User: What is the target?

Advisor: It is an AGE family epimerase/isomerase from Gluconobacter, possibly just one domain. The site combines a helical surface with neighboring loops.

User: The binder is a nanobody, numbered sequentially along its chain.

Target: MEEADALITLGLERMIQSDTGLLLEKFDSRWEHVEPIGENRVEPGHLFEYSWLFSEYLRFNSGSQRHITIKQASDRLFDLGLAYGVSKGFVRDAIHDDGTQKENSILIWPQTKLCRVLLQR

Starting binder: EVQLQESGGGLVQAGGSLRLSCAASGSTISNFVLGWYRQAPGKQREVVAVILRDGGEFYVDSVKGRFTISRDNAKNTVYLQMNSLKPEDTAVYYCNVVSAGGGFYNEWGKGTLVTVSS

Structure prediction before any mutation:
Amino acid sequence: MEEADALITLGLERMIQSDTGLLLEKFDSRWEHVEPIGENRVEPGHLFEYSWLFSEYLRFNSGSQRHITIKQASDRLFDLGLAYGVSKGFVRDAIHDDGTQKENSILIWPQTKLCRVLLQR
Amino acid sequence: EVQLQESGGGLVQAGGSLRLSCAASGSTISNFVLGWYRQAPGKQREVVAVILRDGGEFYVDSVKGRFTISRDNAKNTVYLQMNSLKPEDTAVYYCNVVSAGGGFYNEWGKGTLVTVSS
């Protein structure tokens, strides 16, 4: 449980970019994003995965003092994953934090993350 | 089926303002994530603003403080108020609605051209 709490805190306080609400992939030694806003890598499959992880944390920690905050983060990551990360019925590989395409391949694993979070919901 | 119709585009001088509207039909937008995107000539379509189901608003950095996304559920319409327009805002603007509730939807409008002259 101690490790799960630390990962939740990391997600909420460092990995989610406040200006865009998006989960970023790469940080410097001070936990700052490494590119200007609009040029950072976003993987939509991870938006769905962290949405799922935050909701799973709440299922096992129903009395958390951060329940409302964690639930909001879960719901927002899901909504942003749908808005930024789904094209023509498929989860996109990688984009920038301005929604432009970074990788044009279609990978299987991001589809499984969308499926899993949909089943949870 | 949700159908989307943008309006309010046009030619405007730098420093001016426009308000884009996107009227939705076929379903209510209250359970949708709503967005405005734009595509300039020779560039990829990029996000401009999104408004989430909980009311959270997110903007690309270049328009933050100048543009405001809003929704009017009674009119089934999403808006983009664009102030302090710059020539680099010239693009075709698209509205988008997306939802996974009650069926998976991801629908785009046909776009409205905004041209900002210097």
């Amino acid at each position: 449980m101690e490790e799960a709490d630390a990962l939740i805190t990391l997600g909420l306080e460092r990995m989610i970019q406040s200006d865009t609400g998006l989960l970023l992939e790469k940080f410097d030694s001070r936990w700052e994003h490494v590119e200007p806003i609009g040029e950072n890598r976003v993987e939509p499959g991870h938006l769905f995965e962290y949405s799922w992880l935050f909701s799973e944390y709440l299922r096992f920690n129903s009395g958390s003092q951060r329940h409302i905050t964690i639930k909001q983060a879960s719901d927002r990551l899901f909504d942003l994953g749908l808005a930024y990360g789904v094209s023509k019925g498929f989860v996109r590989d990688a984009i920038h934090d301005d929604g432009t395409q970074k990788e044009n391949s279609i990978l299987i694993w991001p589809q499984t993350k969308l499926c899993r979070v949909l089943l949870q919901r | 089926e949700v159908q989307l119709q943008e309006s309010g585009g046009g030619l405007v001088q730098a420093g001016g303002s426009l308000r884009l509207s996107c009227a939705a039909s076929g379903s209510t937008i209250s359970n949708f994530v709503l967005g405005w995107y734009r595509q300039a000539p020779g560039k990829q379509r990029e996000v401009v603003a999104v408004i989430l189901r909980d009311g959270g608003e997110f903007y690309v950095d270049s328009v933050k403080g100048r543009f405001t996304i809003s929704r009017d559920n009674a009119k089934n319409t999403v808006y983009l108020q664009m102030n302090s327009l710059k020539p680099e805002d010239t693009a075709v603007y698209y509205c988008n609605v997306v939802s996974a509730g009650g069926g998976f939807y991801n629908e785009w409008g046909k776009g409205t051209l905004v041209t900002v002259s210097s």

How do they meet?

Advisor: Nothing here is measured in a lab: the structures are computed, and a prediction model's assessment of the interface decides each effect. The binder's CDR2 reaches target R76, D79 and L80, its CDR3 covers target F78, L82 and V86, and its framework meets target A83, Y84 and the D98 loop. Each variant is compared with the incumbent, the best design so far.

User: What do the binder swaps L52→F, G56→A, V98→A and N106→D do? L52 rests on target R76, D79 and L80, G56 grazes R76, V98 touches L82 and A83, and N106 hydrogen-bonds to V86's backbone.

Advisor: The calculation strongly disfavors them, and no reliable pose emerges. Phenylalanine may crowd leucine's space, but the swaps cannot be separated.

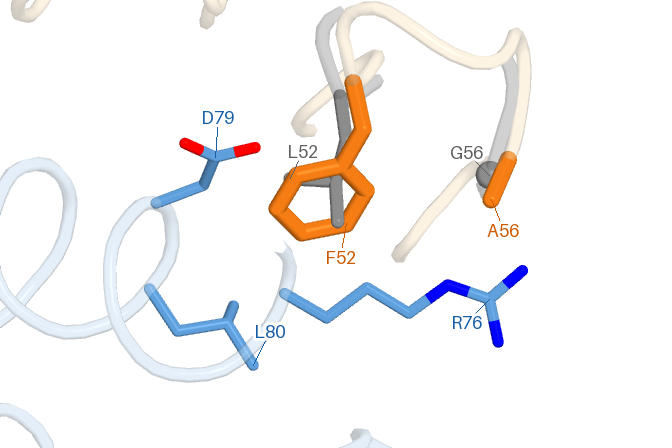
Binder swaps L52→F and G56→A near target R76, D79 and L80, with old side chains gray, new ones orange and target residues blue. Each close-up shows one of several predicted models, with close polar atoms joined by dashes; some don't hold up in repeat predictions, and the text doesn't count them.

User: And F58→Y, V98→I, S99→T and F104→Y? F58 touches target T20, G21 and R76, while the others meet L82, F104 also reaching V86.

Advisor: Though chemically conservative, this set is heavily disfavored. With no dependable pose, the cause is unclear.

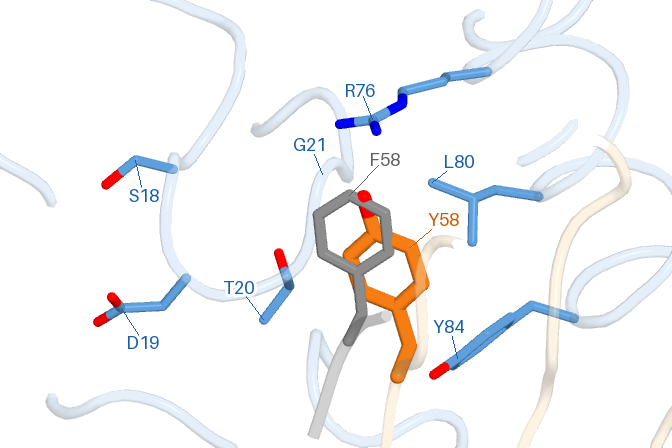
F58→Y near target T20, G21 and R76.

User: What about G56→A with A100→S? G56 skims target R76, and A100 lies against F78 and L82.

Advisor: This pair is favored by the calculation and becomes the incumbent. A56 still skims target R76, while S100 touches only F78. Alanine might stiffen CDR2, but the contacts don't explain the gain.

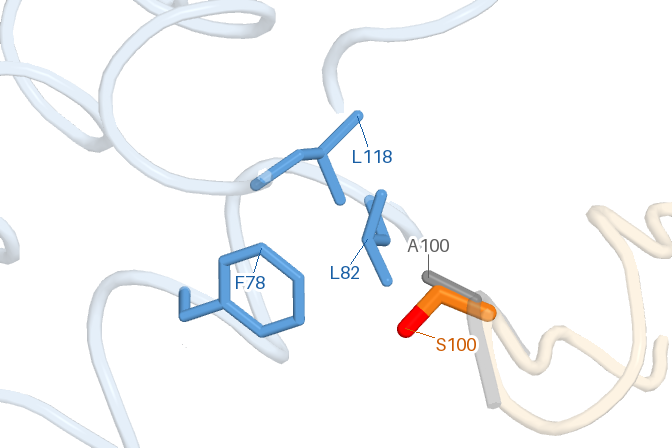
A100→S near target F78 and L82.

User: From there, R53→W, F58→Q, Y59→N and S100→F? R53 forms a salt bridge with target D79, F58 covers T20 and G21, Y59 brushes D19, and S100 meets F78.

Advisor: They are strongly disfavored, leaving the binder's placement uncertain. Losing the charge opposite target D79 could contribute.

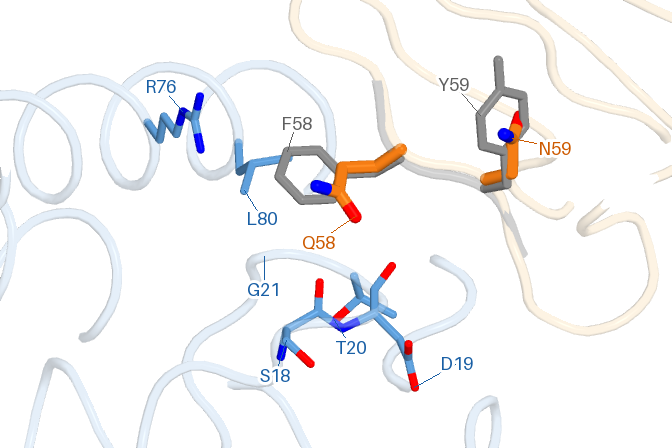
F58→Q and Y59→N near target D19, T20 and G21.

User: How about R53→K, D54→S, F58→Y and Y59→N? D54 pairs with target R76, and the others meet D79, T20, G21 and D19 as before.

Advisor: Again the calculation is firmly against the variant and finds no trustworthy pose. Lysine stays positive, but serine cannot replace aspartate's charge, which may matter.

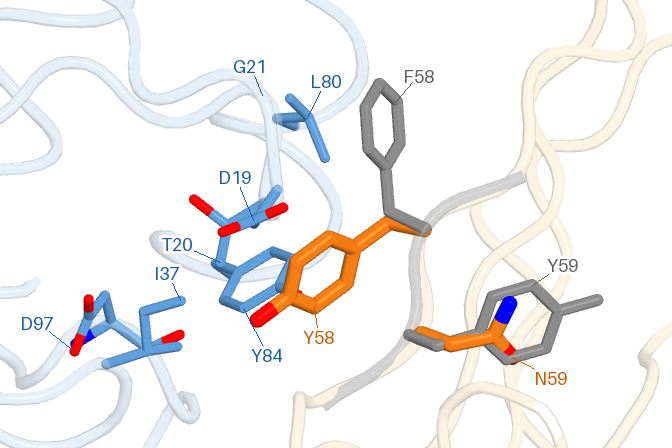
F58→Y and Y59→N near target D19, T20 and G21.

User: Consider D54→R, A56→R, Y59→S and S100→I. D54 and A56 face target R76, Y59 grazes D19, and S100 touches F78.

Advisor: The variant is sharply disfavored, without a convincing pose. Arginines placed beside target R76 plausibly repel it.

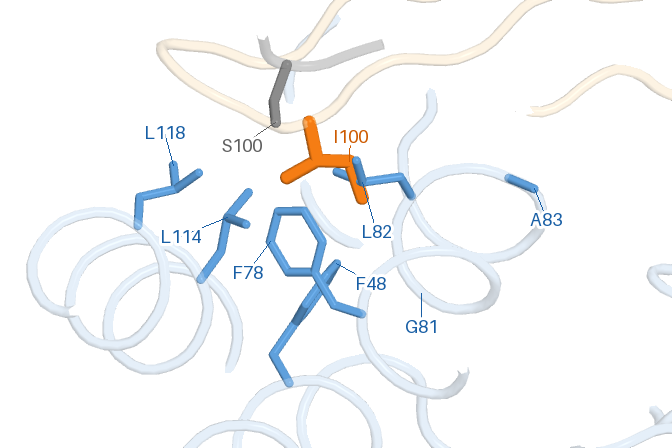
S100→I near target F78 and L82.

User: What of V98→I, S100→A, G101→D and F104→Y? V98 touches target L82, S100 meets F78, F104 covers L82 and V86, and G101 has no stable partner.

Advisor: These are disfavored, and the pose shifts. I98 adds target A83, but Y104 loses V86, and neither A100 nor D101 holds a contact. Despite new hydrogen bonds to target Q72 and D79, binder Q44 releases target T100 and Q101, perhaps a costly trade.

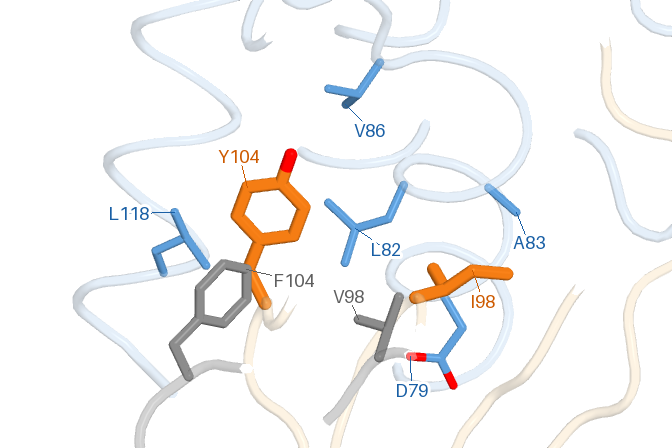
F104→Y and V98→I near target L82, A83 and V86.

User: And V33→N with F58→S? V33 sits against target D79, and F58 against T20 and G21.

Advisor: The calculation weighs heavily against this pair, and no pose is reliable. Both swaps replace nonpolar side chains with polar ones, probably sacrificing packing.

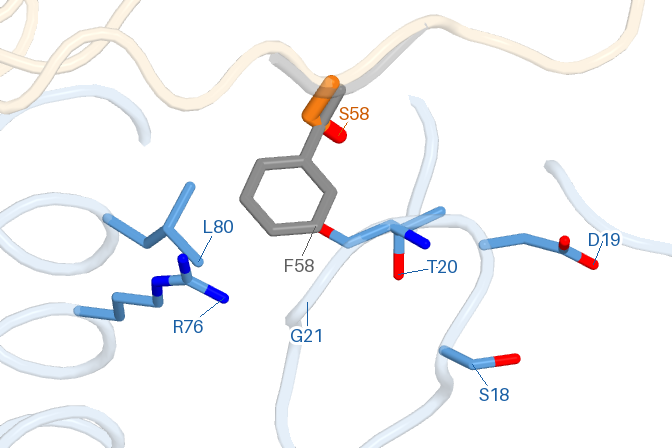
F58→S near target T20 and G21.

User: Suppose A56→D joins F58→Y. A56 brushes target R76, and F58 lies on T20 and G21.

Advisor: That is strongly disfavored too. An acid near arginine looks complementary, but without a credible pose, contacts offer no explanation.

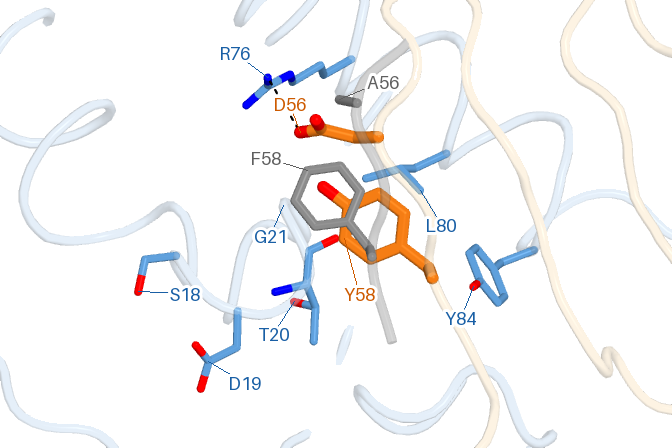
F58→Y and A56→D near target T20, G21 and R76.

User: What about L52→Q, R53→L, D54→N and F58→W? The old residues cover target R76, D79, L80, T20 and G21, and supply salt bridges to R76 and D79.

Advisor: The variant is disfavored and docks differently. Q52 moves to target Y84, L53 grazes D19, T20 and Y84, N54 hydrogen-bonds to D98's backbone, and W58 meets L82 and A83. The lost charge pairs may help set the original orientation.

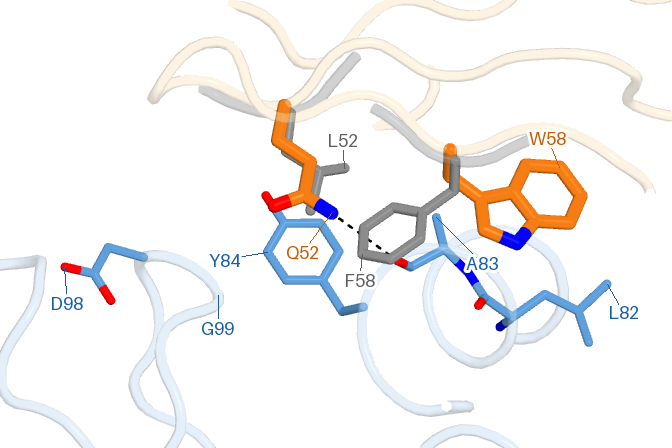
L52→Q and F58→W near target L82, A83 and Y84.

User: And A56→D with Y59→Q? The old residues lightly touch target R76 and D19, respectively.

Advisor: The calculation disfavors them by a wide margin and cannot settle on a pose. Such light contacts don't explain it, though D56 might disturb the loop's shape.

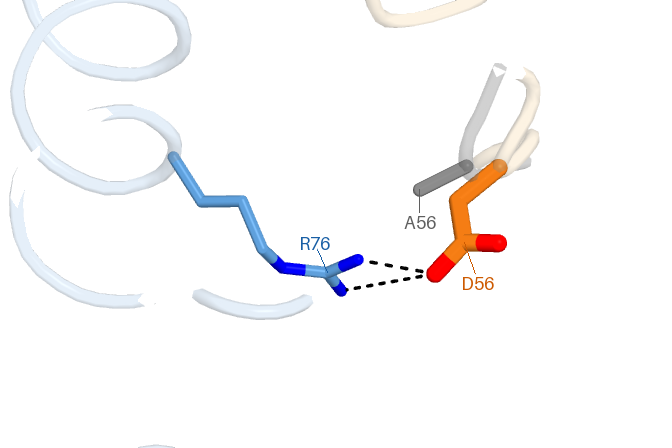
A56→D near target R76.

User: How do N31→D, L34→G, G101→S and F104→P fare? Only F104 has steady contacts, with target L82 and V86.

Advisor: Favored by the calculation, this variant becomes the incumbent. P104 keeps target V86 and exchanges L82 for L114, while the other new residues make no lasting contact. Binder R53 gains packing on target D79, and binder S100 leaves target F78. Proline may brace CDR3 against nonpolar surface, but no swap earns credit alone.

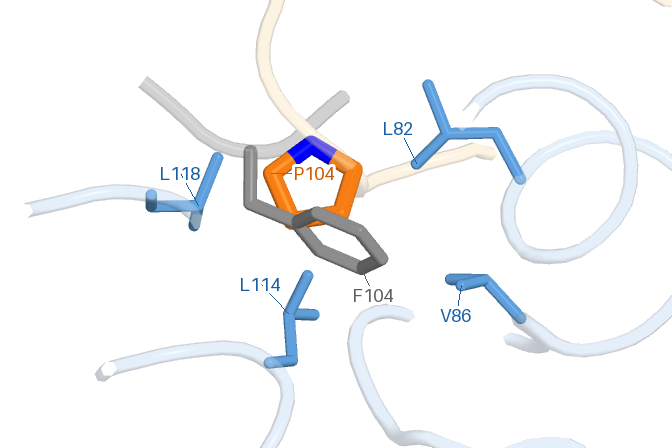
F104→P near target L82, V86 and L114.

User: On that background, Y59→V and Y105→K? Y59 skims target D19, and Y105 rests on G89.

Advisor: The pair is disfavored. V59 still skims target D19, but K105 has no steady partner. Although binder V50 and A56 gain packing, binder V47 loses its backbone hydrogen bond and packing with target D98, and binder Q44 leaves target T100. That loosened framework contact may be the cost.

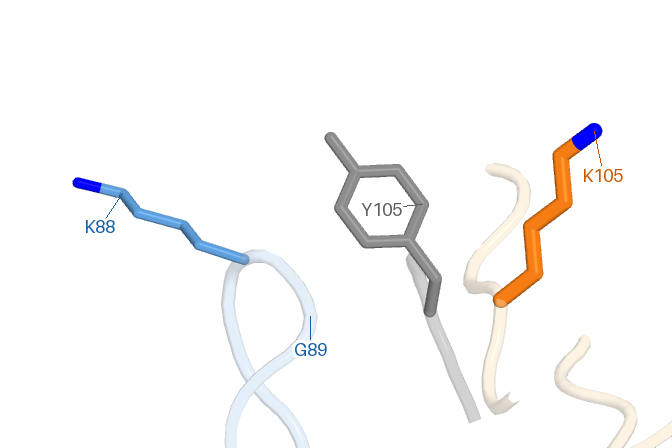
Y105→K near target K88 and G89.

User: What about A56→D with V98→F? A56 grazes target R76, and V98 touches L82.

Advisor: The calculation disfavors this combination. D56 forms a salt bridge with target R76 and F98 adds A83, but binder D54 stops packing on that arginine. The acids may compete for it, or phenylalanine may be too bulky.

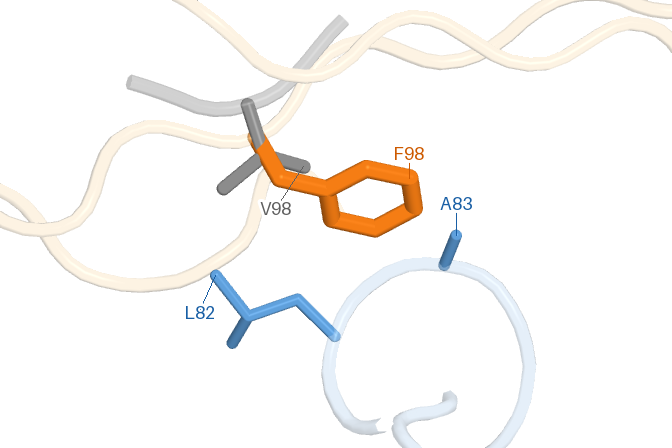
V98→F near target L82 and A83.

User: And D31→N, E57→P, F58→Y and P104→Y? F58 covers target T20 and G21, P104 meets V86 and L114, and the others lack stable contacts.

Advisor: This set is strongly disfavored. Y58 keeps its partners, but Y104 loses target L114 and only brushes V86, while binder D54 loses packing on target R76. N31 and P57 hold no contacts. Poorer CDR3 packing or a proline-distorted CDR2 could be responsible.

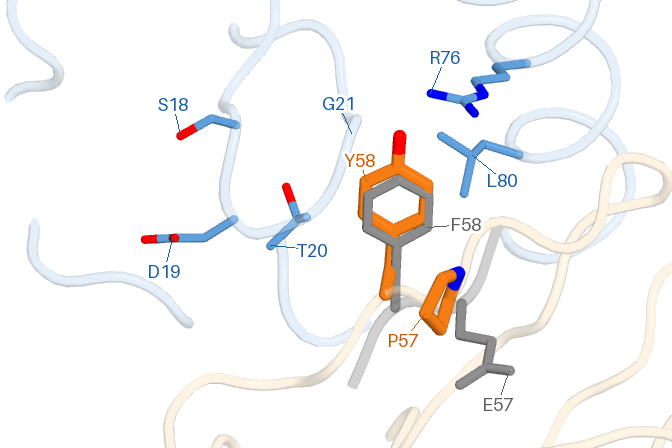
F58→Y and E57→P near target T20, G21 and R76.

User: Take D54→S, F58→M, Y105→L and N106→S. D54 pairs with target R76, F58 covers T20 and G21, Y105 meets G89, and N106 skims V86 and K88.

Advisor: Heavily disfavored, it yields no dependable pose. Removing both the salt bridge and the ring at 58 likely undermines CDR2's fit.

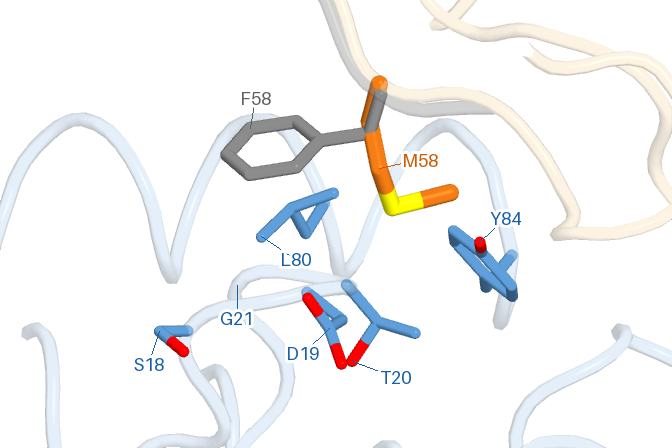
F58→M near target T20 and G21.

User: What of Y59→G, V98→L, Y105→S and N106→D? Y59 brushes target D19, V98 touches L82, Y105 meets G89, and N106 grazes V86 and K88.

Advisor: The calculation is essentially indifferent, so the incumbent stays. G59 skims target D19 and T20, L98 keeps L82, S105 loses G89, and D106 packs against K88. Binder V60 also reaches target D98. Neither tyrosine seems indispensable, though gains may offset losses.

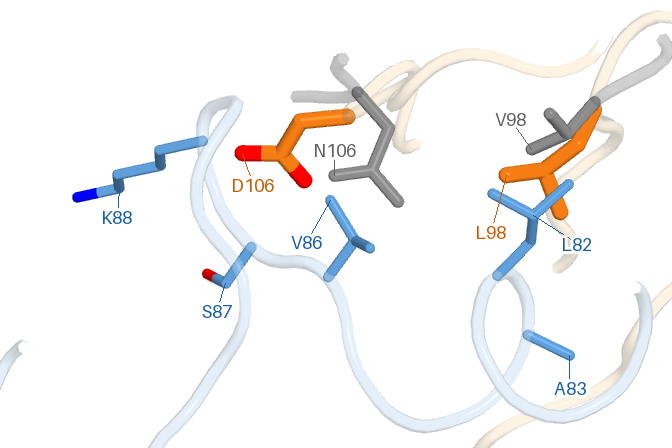
N106→D and V98→L near target L82 and K88.

User: How about L52→I with D54→E? L52 lies on target R76, D79 and L80, and D54 packs and pairs with R76.

Advisor: The calculation strongly disfavors the pair. Yet I52 keeps the same partners, and E54 retains the salt bridge while adding a hydrogen bond to target Q72. Contacts don't explain this; altered branching or length may strain the loop.

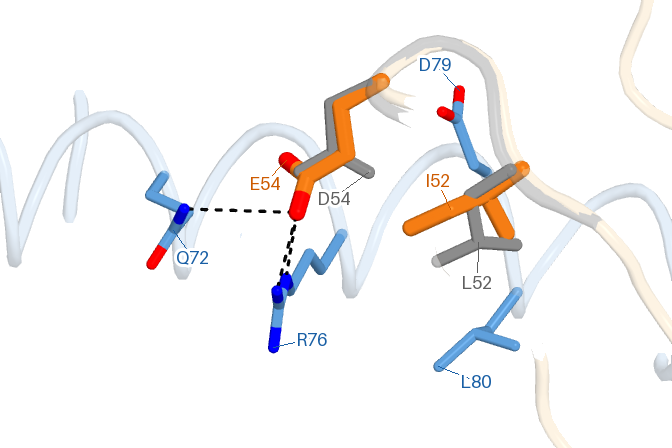
L52→I and D54→E near target Q72, R76, D79 and L80.

User: And D31→N, F58→Y, S99→D and S101→D? Only F58 steadily touches the target, at T20 and G21.

Advisor: They are neither favored nor disfavored, and the incumbent remains. Y58 keeps those partners, the other new residues stay unengaged, and binder V50 gains target Y84. Tyrosine therefore seems tolerable at 58 here, so it need not explain the earlier setbacks.

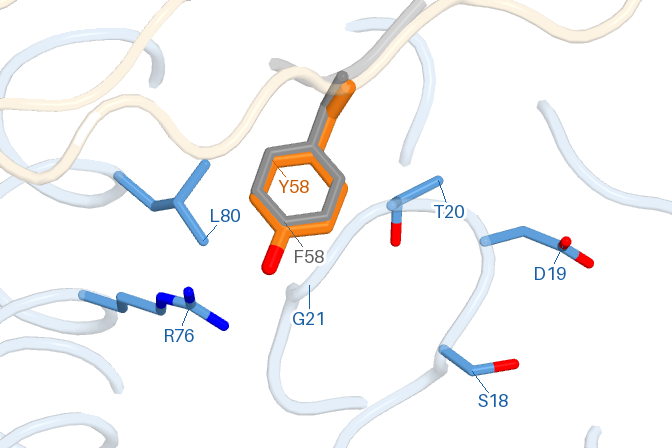
F58→Y near target T20 and G21.

User: Which design is best overall?

Advisor: The one carrying G56→A and A100→S, followed by N31→D, L34→G, G101→S and F104→P. The calculation favors it far above the start and predicts its interface confidently.

Final binder: EVQLQESGGGLVQAGGSLRLSCAASGSTISDFVGGWYRQAPGKQREVVAVILRDGAEFYVDSVKGRFTISRDNAKNTVYLQMNSLKPEDTAVYYCNVVSSSGGPYNEWGKGTLVTVSS

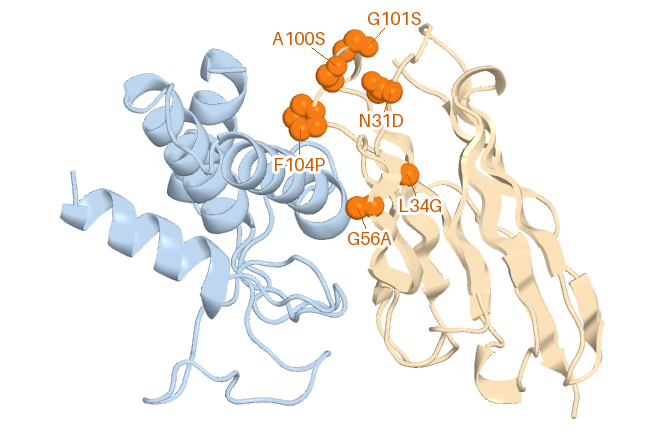
The whole final complex, with the target pale blue, the binder pale orange and side chains differing from the start as orange spheres.

User: What does this target want from a binder?

Advisor: The predictions favor a close-fitting CDR2: L52 against target R76, D79 and L80, positive R53 opposite D79, short acidic D54 opposite R76, and phenylalanine, or possibly tyrosine, at 58 over T20 and G21. In CDR3, they favor valine, or possibly leucine, at 98 against target L82, and compact P104 against V86 and L114, with small residues at binder positions 56 and 100.

The best model also keeps binder V33 against target D79 and a broad framework contact. Binder Y37, Q44 and V47 hydrogen-bond to the backbones of target A83, Q101 and D98, respectively, and binder K64 pairs with target D19.

Every variant that changes 52, 53 or 54, or introduces aspartate at 56, a bulky residue at 100 or tyrosine at 104, is disfavored. Those swaps always come with others, so they are tentative things to avoid, and extra contacts alone do not ensure better predicted binding.